The target is a TF-B3 domain-containing protein from Salicaceae: MEQVAMEKALSKSDATNNRMELPMESLRNFPIPDGQNYFEFVAMDTVDRPWEFKVSTRNEGKYKKPWMSGQWGSYAHEKGLKKGDRVKLIMQVEGNGVRSYRITAERNLAMGIWIPVEDFAS

Starting antibody Fv (heavy chain H: and light chain L:, each numbered sequentially): VH: QVQLVQSGAEVKKPGASVKVSCKASGYTGTIGQINWMRQAPGQGLEWMGWILLSDGDATYADKFQGRVTFTLDTSISTAYMELSRLRSDDTAVYYCARAIEDDDDDDPVKQIWGQGTLVTVSS VL: DVVMTQSPLSLPVTLGQPASISCRSSQSLLYNNRFNYLHWYLQKPGQSPQLLIYLASNRASGVPDRFSGSGSGTDFTLKISRVEAEDVGVYYCMQTFELPATFGQGTKLEIK

Modelled complex:
């Protein structure tokens, strides 16, 4: 069964940098192994292109600050992402316990109607 | 059930400013936008712009750039539209509107509008 | 700005009969041969507008199936298969292809 592992409206920094700040509540869906501070995975986009991502935490201060990096910068550039675009990671736990991920990005023009960002890029 | 409740009618003189509130009741989330429209008496609808719920960044129709400001107070789930240097042709009903999503991604779009706020500009 | 032109501007209809409203845009609203950024609203007397159809042909939540939208590019049609008394009001098309978003001038539907 699919579930939303992460959903976020992008900041300008998220859309222009090589990493995105991950919502803290989403971190549970990217299980970082003991002994390290990152989790690597592949997400398939809406045209079944694979993208390699890395969710990591910074070992600073009292609270973890999770980020998604890896091919994030390339993904954001390729899809023409902008501030306010909605990115979702959709997760399915397979029969063998392995997680699989899909990524979507949507843009809300006026009146709250979300459209895939690929429909704006050319 | 989410509703958008707007502030009451206002009467203003030319040159004044007006600030209309739009309070969300019920769950609203932090993703998406609030759009503002107006409708002059007996006329059609006009889009004024939007404000992003995530960070309060606003986009304005060029016609209103420099006279309108959209703001948010997330602590009370309220959006505001302020229109300055009012003219008699700013007399209109002002609306806020928002799309909402439920838990089922397959459901059709649901969009809610505030009840409207009449602003009358007269000497 | 994209100009939206509706026809007719006044539409008297006999109860139970079909109705059709046309909307034409000054430029194509079709992006990537996939989505038309054209929407339809109904404003009933004394009420706020409500979304009927989005992306040319999708009914919004709670909209009866007697409403349908069609068309592509620059020419769009809203159809009501059997008009009911509650359908009285002003119908607007709206484009969100290009900012500023713009509405048609409205079509007033009345029962004659």
């Amino acid at each position: 069964m699919e579930q939303v592992a992460m959903e976020k409206a992008l900041s300008k920094s998220d859309a222009t940098n090589n990493r995105m700040e991950l919502p803290m509540e989403s971190l549970r869906n990217f299980p970082i192994p003991d002994g390290q501070n990152y989790f690597e995975f592949v997400a398939m986009d809406t045209v079944d292109r694979p993208w390699e991502f890395k969710v990591s935490t910074r070992n600073e201060g009292k609270y973890k600050k999770p980020w998604m990096s890896g091919q994030w910068g390339s993904y954001a550039h390729e899809k023409g992402l902008k501030k306010g675009d909605r990115v979702k990671l959709i997760m399915q736990v397979e029969g063998n316990g392995v997680r699989s991920y899909r990524i979507t990005a949507e843009r809300n023009l006026a009146m709250g109607i979300w459209i895939p960002v690929e429909d704006f890029a050319s | 059930q989410v509703q958008l409740v707007q502030s009451g009618a206002e009467v203003k003189k030319p040159g004044a400013s007006v600030k209309v509130s739009c309070k969300a009741s019920g769950y609203t989330g932090t993703i998406g936008q609030i759009n503002w429209m107006r409708q002059a008496p007996g006329q059609g609808l006009e889009w004024m712009g939007w404000i992003l719920l995530s960070d309060g960044d606003a986009t304005y129709a060029d016609k209103f750039q420099g006279r309108v400001t959209f703001t948010l107070d997330t602590s009370i789930s309220t959006a505001y539209m302020e229109l300055s240097r009012l003219r008699s042709d700013d007399t209109a009903v002002y609306y806020c509107a928002r799309a909402i999503e439920d838990d089922d991604d397959d459901d059709p779009v649901k969009q809610i509008w505030g009840q409207g706020t009449l602003v009358t500009v007269s000497s | 700005d994209v100009v939206m032109t509706q026809s007719p501007l006044s539409l008297p209809v006999t109860l139970g009969q079909p109705a059709s409203i046309s909307c034409r845009s000054s430029q194509s609203l079709l992006y990537n041969n996939r989505f038309n950024y054209l929407h339809w609203y109904l404003q009933k007397p004394g009420q706020s507008p409500q979304l009927l159809i989005y992306l040319a042909s999708n009914r919004a939540s709670g909209v009866p199936d007697r409403f349908s939208g069609s068309g592509s590019g620059t020419d769009f049609t809203l159809k009501i298969s059997r008009v009911e008394a509650e359908d009285v009001g002003v119908y607007y098309c709206m484009q969100t292809f290009e900012l500023p978003a713009t509405f048609g001038q409205g079509t007033k539907l009345e029962i004659k």

Every structure here, and every gain, loss or unchanged result, is a computational estimate rather than a measurement.

## Candidate 1

Q: L:Ala101 only grazes target Ala110. What does L:Ala101Ser do?

A: The mutation is predicted to be harmless, but brings no gain, so the starting design remains the reference. Serine also just brushes Ala110, and its hydroxyl apparently adds nothing.

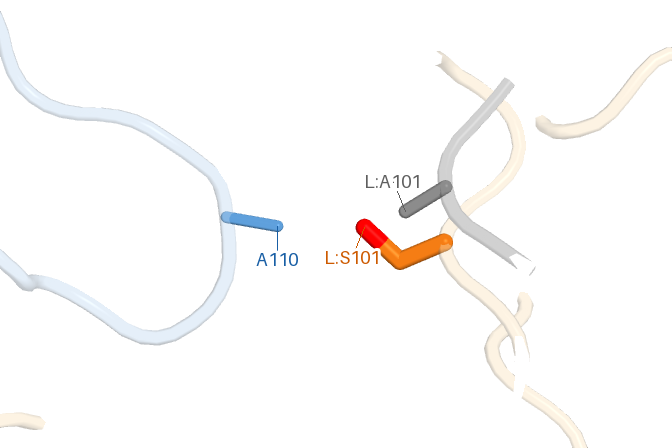
L:Ala101Ser beside target Ala110, with the old side chain gray, the new one orange and the target blue. Dashes in these pictures mark polar contacts in a single prediction; the discussion ignores those that don't recur across predictions.

## Candidate 2

Q: H:Leu52 skims target Lys83 and Gly84, H:Asp57 forms a salt bridge with Lys83, and L:Thr96 rests against target Ala110. How do H:Leu52Asp, H:Asp57Lys and L:Thr96Val fare together?

A: This is a poorer predicted binder and is dropped. No reliable pose emerges, but replacing Lys83's acidic partner with another positive charge may contribute.

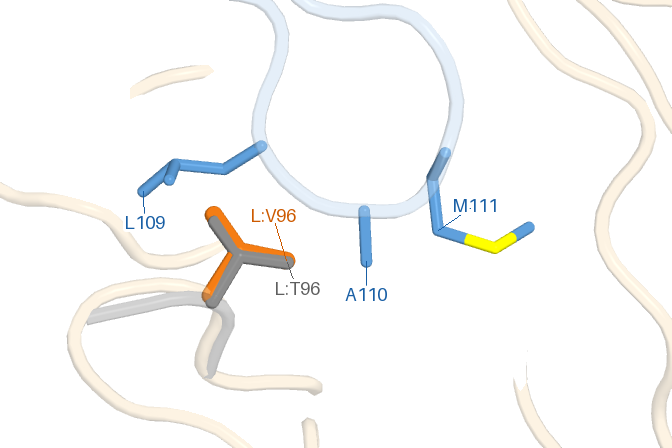
L:Thr96Val overlaid on the reference pose, with target Leu109, Ala110 and Met111.

## Candidate 3

Q: What if the same partners of target Lys83 and Ala110 instead undergo H:Asp57Thr and L:Thr96Ser?

A: The result is a predicted loss, and the reference stands. The pose is uncertain. Neutral threonine cannot keep the salt bridge, though either mutation could be responsible.

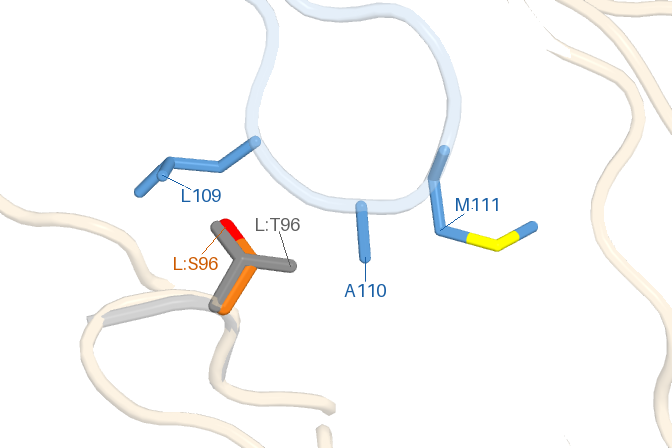
L:Thr96Ser overlaid on the reference pose, with target Leu109, Ala110 and Met111.

## Candidate 4

Q: H:Leu52 lightly contacts target Lys83 and Gly84, while L:Asn32 lies against target Asp119. What follows from H:Leu52Trp with L:Asn32His?

A: The pair is predicted to be harmful and is not kept. Bulky tryptophan might crowd the Lys83 region, but there is no dependable pose to confirm this.

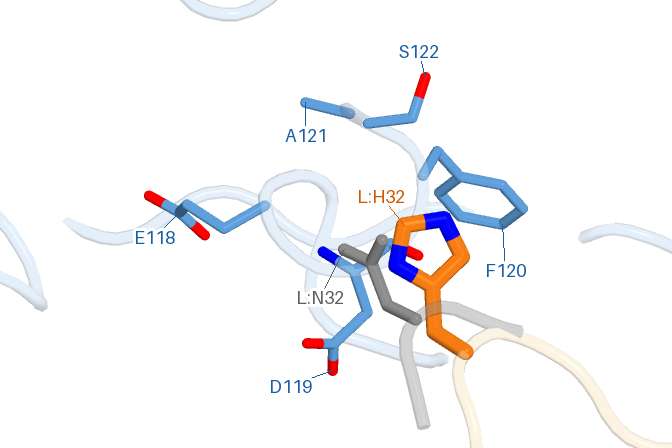
L:Asn32His with target Glu118 through Ser122.

## Candidate 5

Q: H:Ile31 covers target Glu7, Lys8, Ala9, Arg86 and Trp114; H:Trp50 meets target Ala110, and H:Ala99 meets target Gly112. What do H:Ile31Gly, H:Trp50Leu and H:Ala99Met do?

A: They make a poorer predicted binder, which is set aside. Its placement is unclear. Shrinking two hydrophobic side chains probably sacrifices packing, and methionine may be too long beside Gly112.

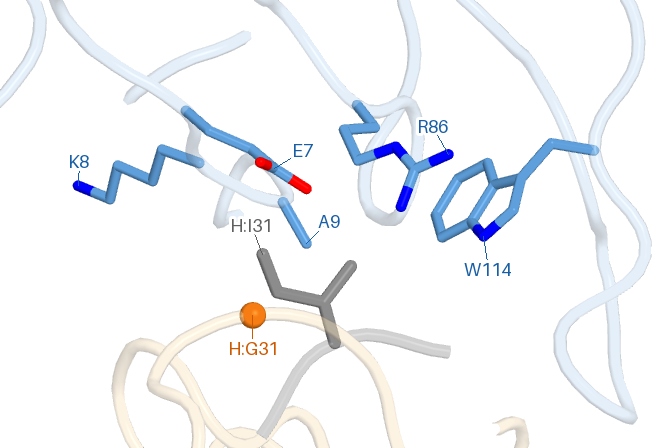
H:Ile31Gly with target Glu7, Lys8, Ala9, Arg86 and Trp114.

## Candidate 6

Q: H:Gly32 grazes target Asn108 and Trp114, H:Asn35 contacts target Met111 and hydrogen-bonds to its backbone, and L:Asn32 touches target Asp119. What about H:Gly32Arg, H:Asn35Pro and L:Asn32Ser?

A: A predicted loss leaves the reference unchanged. The new contacts are uncertain, but proline lacks asparagine's hydrogen-bonding amide and could distort the binder's backbone.

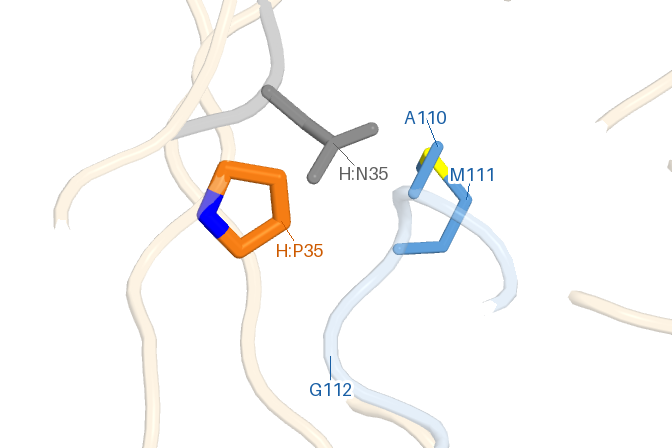
H:Asn35Pro with target Ala110, Met111 and Gly112.

## Candidate 7

Q: H:Gln111 and L:Tyr31 hydrogen-bond to the target backbone at Met111 and Phe120, respectively, and L:Tyr31 and L:Asn32 both touch target Asp119. How do H:Gln111Tyr, L:Tyr31Phe and L:Asn32Asp fare?

A: Together they are predicted to be harmful and are discarded. Without a trustworthy pose, lost hydrogen bonds and a new negative charge near Asp119 are only possible explanations.

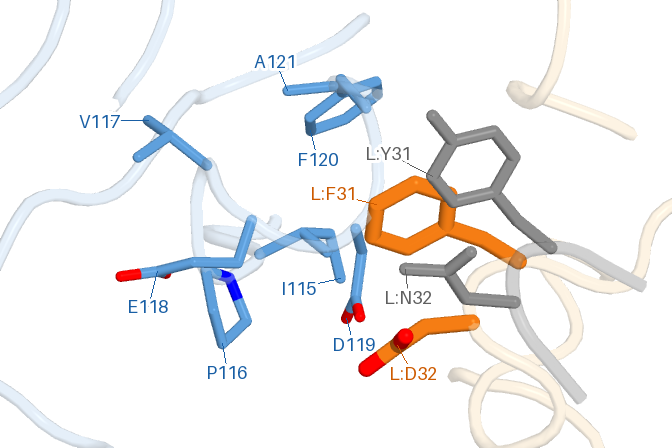
L:Tyr31Phe and L:Asn32Asp overlaid on the reference pose, with target Ile115 through Ala121.

## Candidate 8

Q: L:Asn32, in CDR-L1, sits against target Asp119. What does L:Asn32Tyr do alone?

A: It gives a predicted gain and becomes the reference. Tyrosine keeps the Asp119 contact and reaches target Ala121 and Ser122, so the larger ring probably helps by covering more of the target's tail.

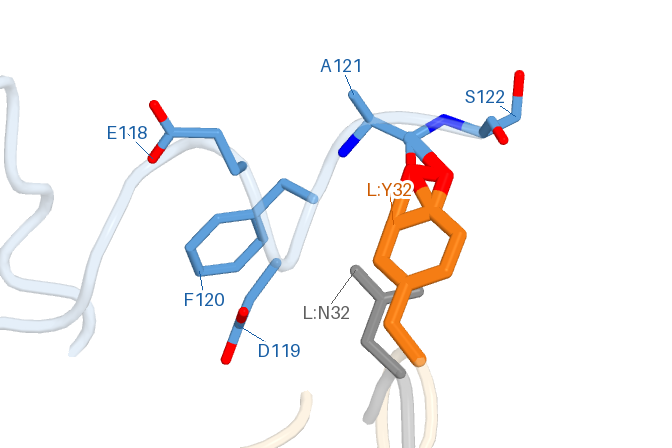
L:Asn32Tyr with target Glu118 through Ser122.

## Candidate 9

Q: H:Asp57, in CDR-H2, pairs with target Lys83. What is the effect of H:Asp57Glu?

A: This candidate is a poorer predicted binder, so candidate 8 remains the reference. The charge is preserved, and no reliable contacts are available to explain the loss. The extra length may fit badly in this particular background.

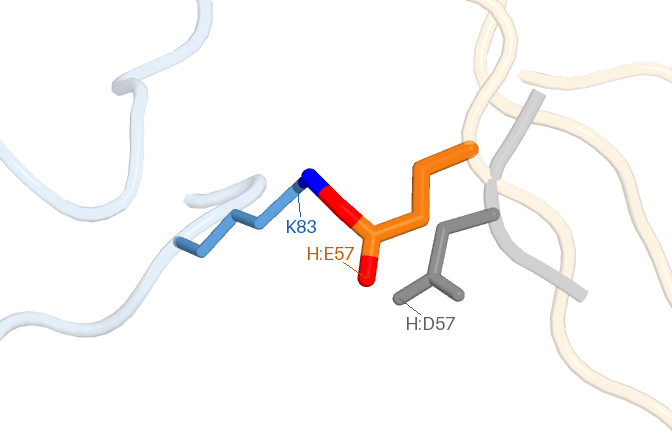
H:Asp57Glu with target Lys83.

## Candidate 10

Q: H:Ala99 contacts target Gly112, L:Phe35 lies against target Pro116 and Asp119, and L:Thr96 meets target Ala110. What comes of H:Ala99Pro, L:Phe35Tyr and L:Thr96Ile?

A: The predicted loss is large, and none is kept. The pose is unresolved. Proline may distort the base of CDR-H3 and isoleucine may crowd Ala110, but the three effects cannot be separated.

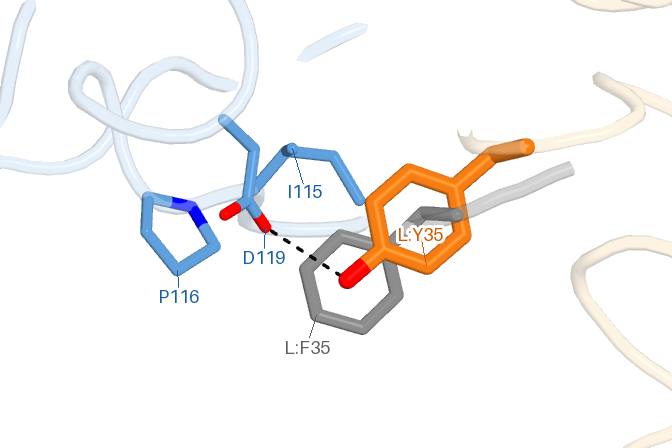
L:Phe35Tyr with target Ile115, Pro116 and Asp119.

## Candidate 11

Q: H:Asp57 pairs with target Lys83, and L:Tyr32 touches target Asp119, Ala121 and Ser122. L:Tyr37 contacts target Leu109, Ile115 and Phe120 and hydrogen-bonds to Asp119. What do H:Asp57Glu, L:Tyr32Asn and L:Tyr37Ile do?

A: They yield a better predicted binder, the new reference. H:Glu57 keeps the salt bridge, L:Asn32 hydrogen-bonds to the backbone of target Glu118, and L:Ile37 retains Leu109 and Ile115. Elsewhere, L:Tyr31 shifts from Phe120 to Ile115 and H:Val109 gains target Ile113, while H:Trp50 loses Leu109 and L:Arg34 loses its salt bridge with Asp119.

The smaller isoleucine may let the binder settle onto the hydrophobic strands instead of the tail. It is never tested alone, however, and the contrast with candidates 8 and 9 suggests that these mutations depend on context.

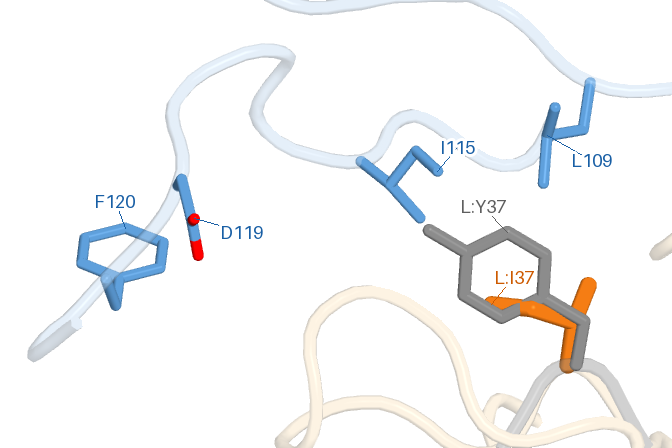
L:Tyr37Ile with target Leu109, Ile115, Asp119 and Phe120.

## Candidate 12

Q: H:Ile31 now touches target Glu7, Ala9 and Trp114, and H:Ala99 touches target Gly112. How does H:Ile31Asp with H:Ala99Val fare?

A: The pair is predicted to be about neutral and is not adopted. H:Asp31 trades packing for a salt bridge with target Arg86, but sits near the negative Glu7. H:Val99 stays on Gly112, whose backbone gains a hydrogen bond with H:Gln33. These benefits and costs may cancel.

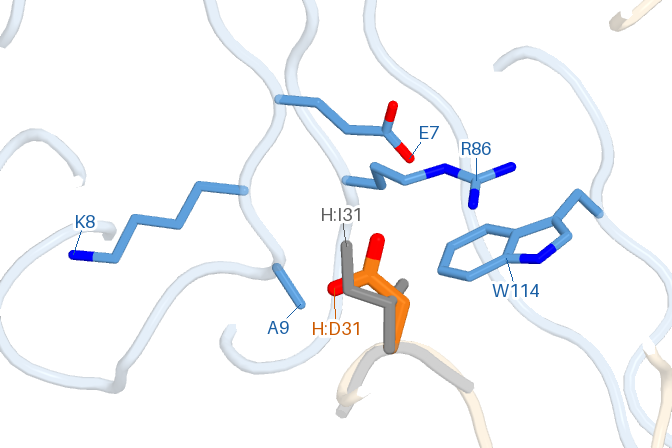
H:Ile31Asp with target Glu7, Lys8, Ala9, Arg86 and Trp114.

## Candidate 13

Q: H:Asn35 and H:Gln111 hydrogen-bond to the backbone of target Met111, a residue L:Met94 also contacts. What follows from H:Asn35Met, H:Gln111Met and L:Met94Asn?

A: They bring a predicted loss, so candidate 11 stays the reference. Both new methionines touch target Met111 without those hydrogen bonds, and L:Asn94 hardly reaches it. Despite some added packing, H:Gln33 loses its bond to the backbone of target Leu109, and H:Asp105 its salt bridge with target Lys88. Hydrophobic contact seemingly cannot replace these polar anchors.

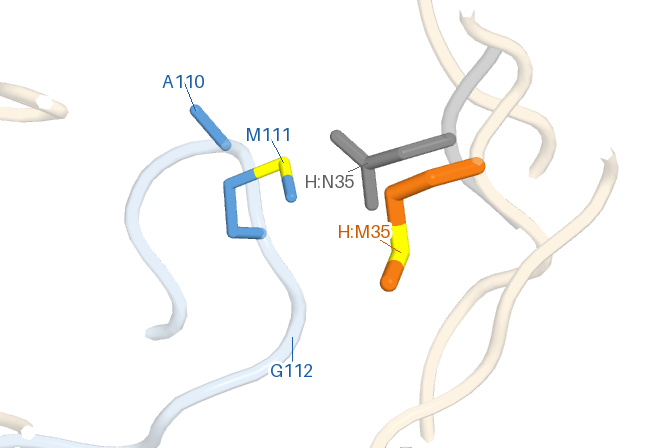
H:Asn35Met with target Ala110, Met111 and Gly112.

## Candidate 14

Q: H:Ala99 and L:Thr96, one in each CDR3, meet target Gly112 and Ala110, respectively. What do H:Ala99Val and L:Thr96Ala do?

A: The combination is predicted to be helpful and becomes the reference. H:Val99 reaches target Ile113 as well as Gly112, and L:Ala96 keeps Ala110. H:Gln33 exchanges packing against Gly112 for a backbone hydrogen bond, and L:Tyr31 hydrogen-bonds to target Arg107. Adding bulk on one side while trimming the other may seat this target loop better, though neither mutation is isolated.

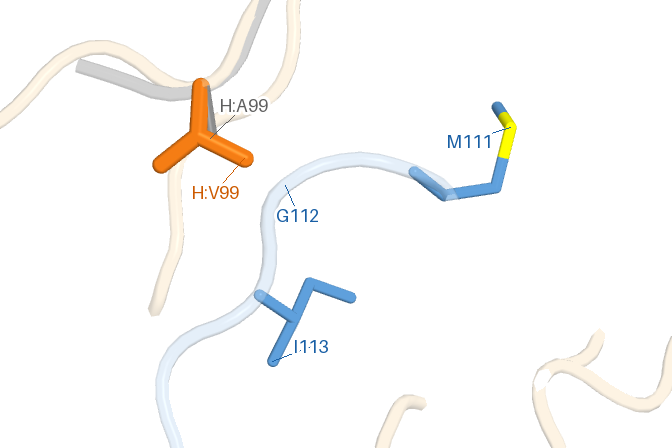
H:Ala99Val with target Met111, Gly112 and Ile113.

## What the predictions favor

Candidate 14 is the best overall, carrying H:Asp57Glu, H:Ala99Val, L:Tyr37Ile and L:Thr96Ala. It is a far better predicted binder than the start, with moderate confidence in its modelled interface.

Final sequence: VH: QVQLVQSGAEVKKPGASVKVSCKASGYTGTIGQINWMRQAPGQGLEWMGWILLSDGEATYADKFQGRVTFTLDTSISTAYMELSRLRSDDTAVYYCARVIEDDDDDDPVKQIWGQGTLVTVSS VL: DVVMTQSPLSLPVTLGQPASISCRSSQSLLYNNRFNILHWYLQKPGQSPQLLIYLASNRASGVPDRFSGSGSGTDFTLKISRVEAEDVGVYYCMQAFELPATFGQGTKLEIK

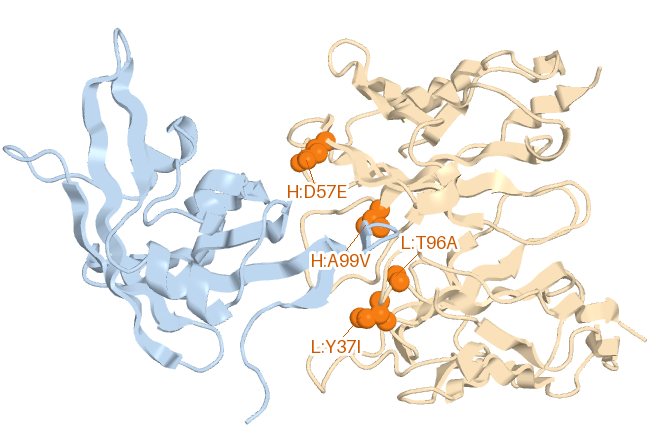
The final complex, with the target pale blue, the binder pale orange and side chains differing from the start as orange spheres.

The predictions favor a close fit around target Leu109 through Ile115. Hydrophobic H:Met37, H:Trp113 and L:Met94 surround target Met111, while the amides of H:Gln33, H:Asn35 and H:Gln111 hydrogen-bond to the target backbone there. H:Trp47 and H:Trp50 cover target Ala110. Compact nonpolar side chains at H:99, L:37 and L:96 suit this segment in the combinations tested. Around it, acidic H:Asp55 and H:Glu57 pair with target Lys83, H:Glu101 with target Arg86, and H:Asp105 with target Lys88.

The predictions disfavor combinations that remove the acid at H:57, replace the amides at H:35 and H:111, or put proline at H:35 or H:99. Most of this evidence comes from grouped mutations, so each preference needs checking in a new background.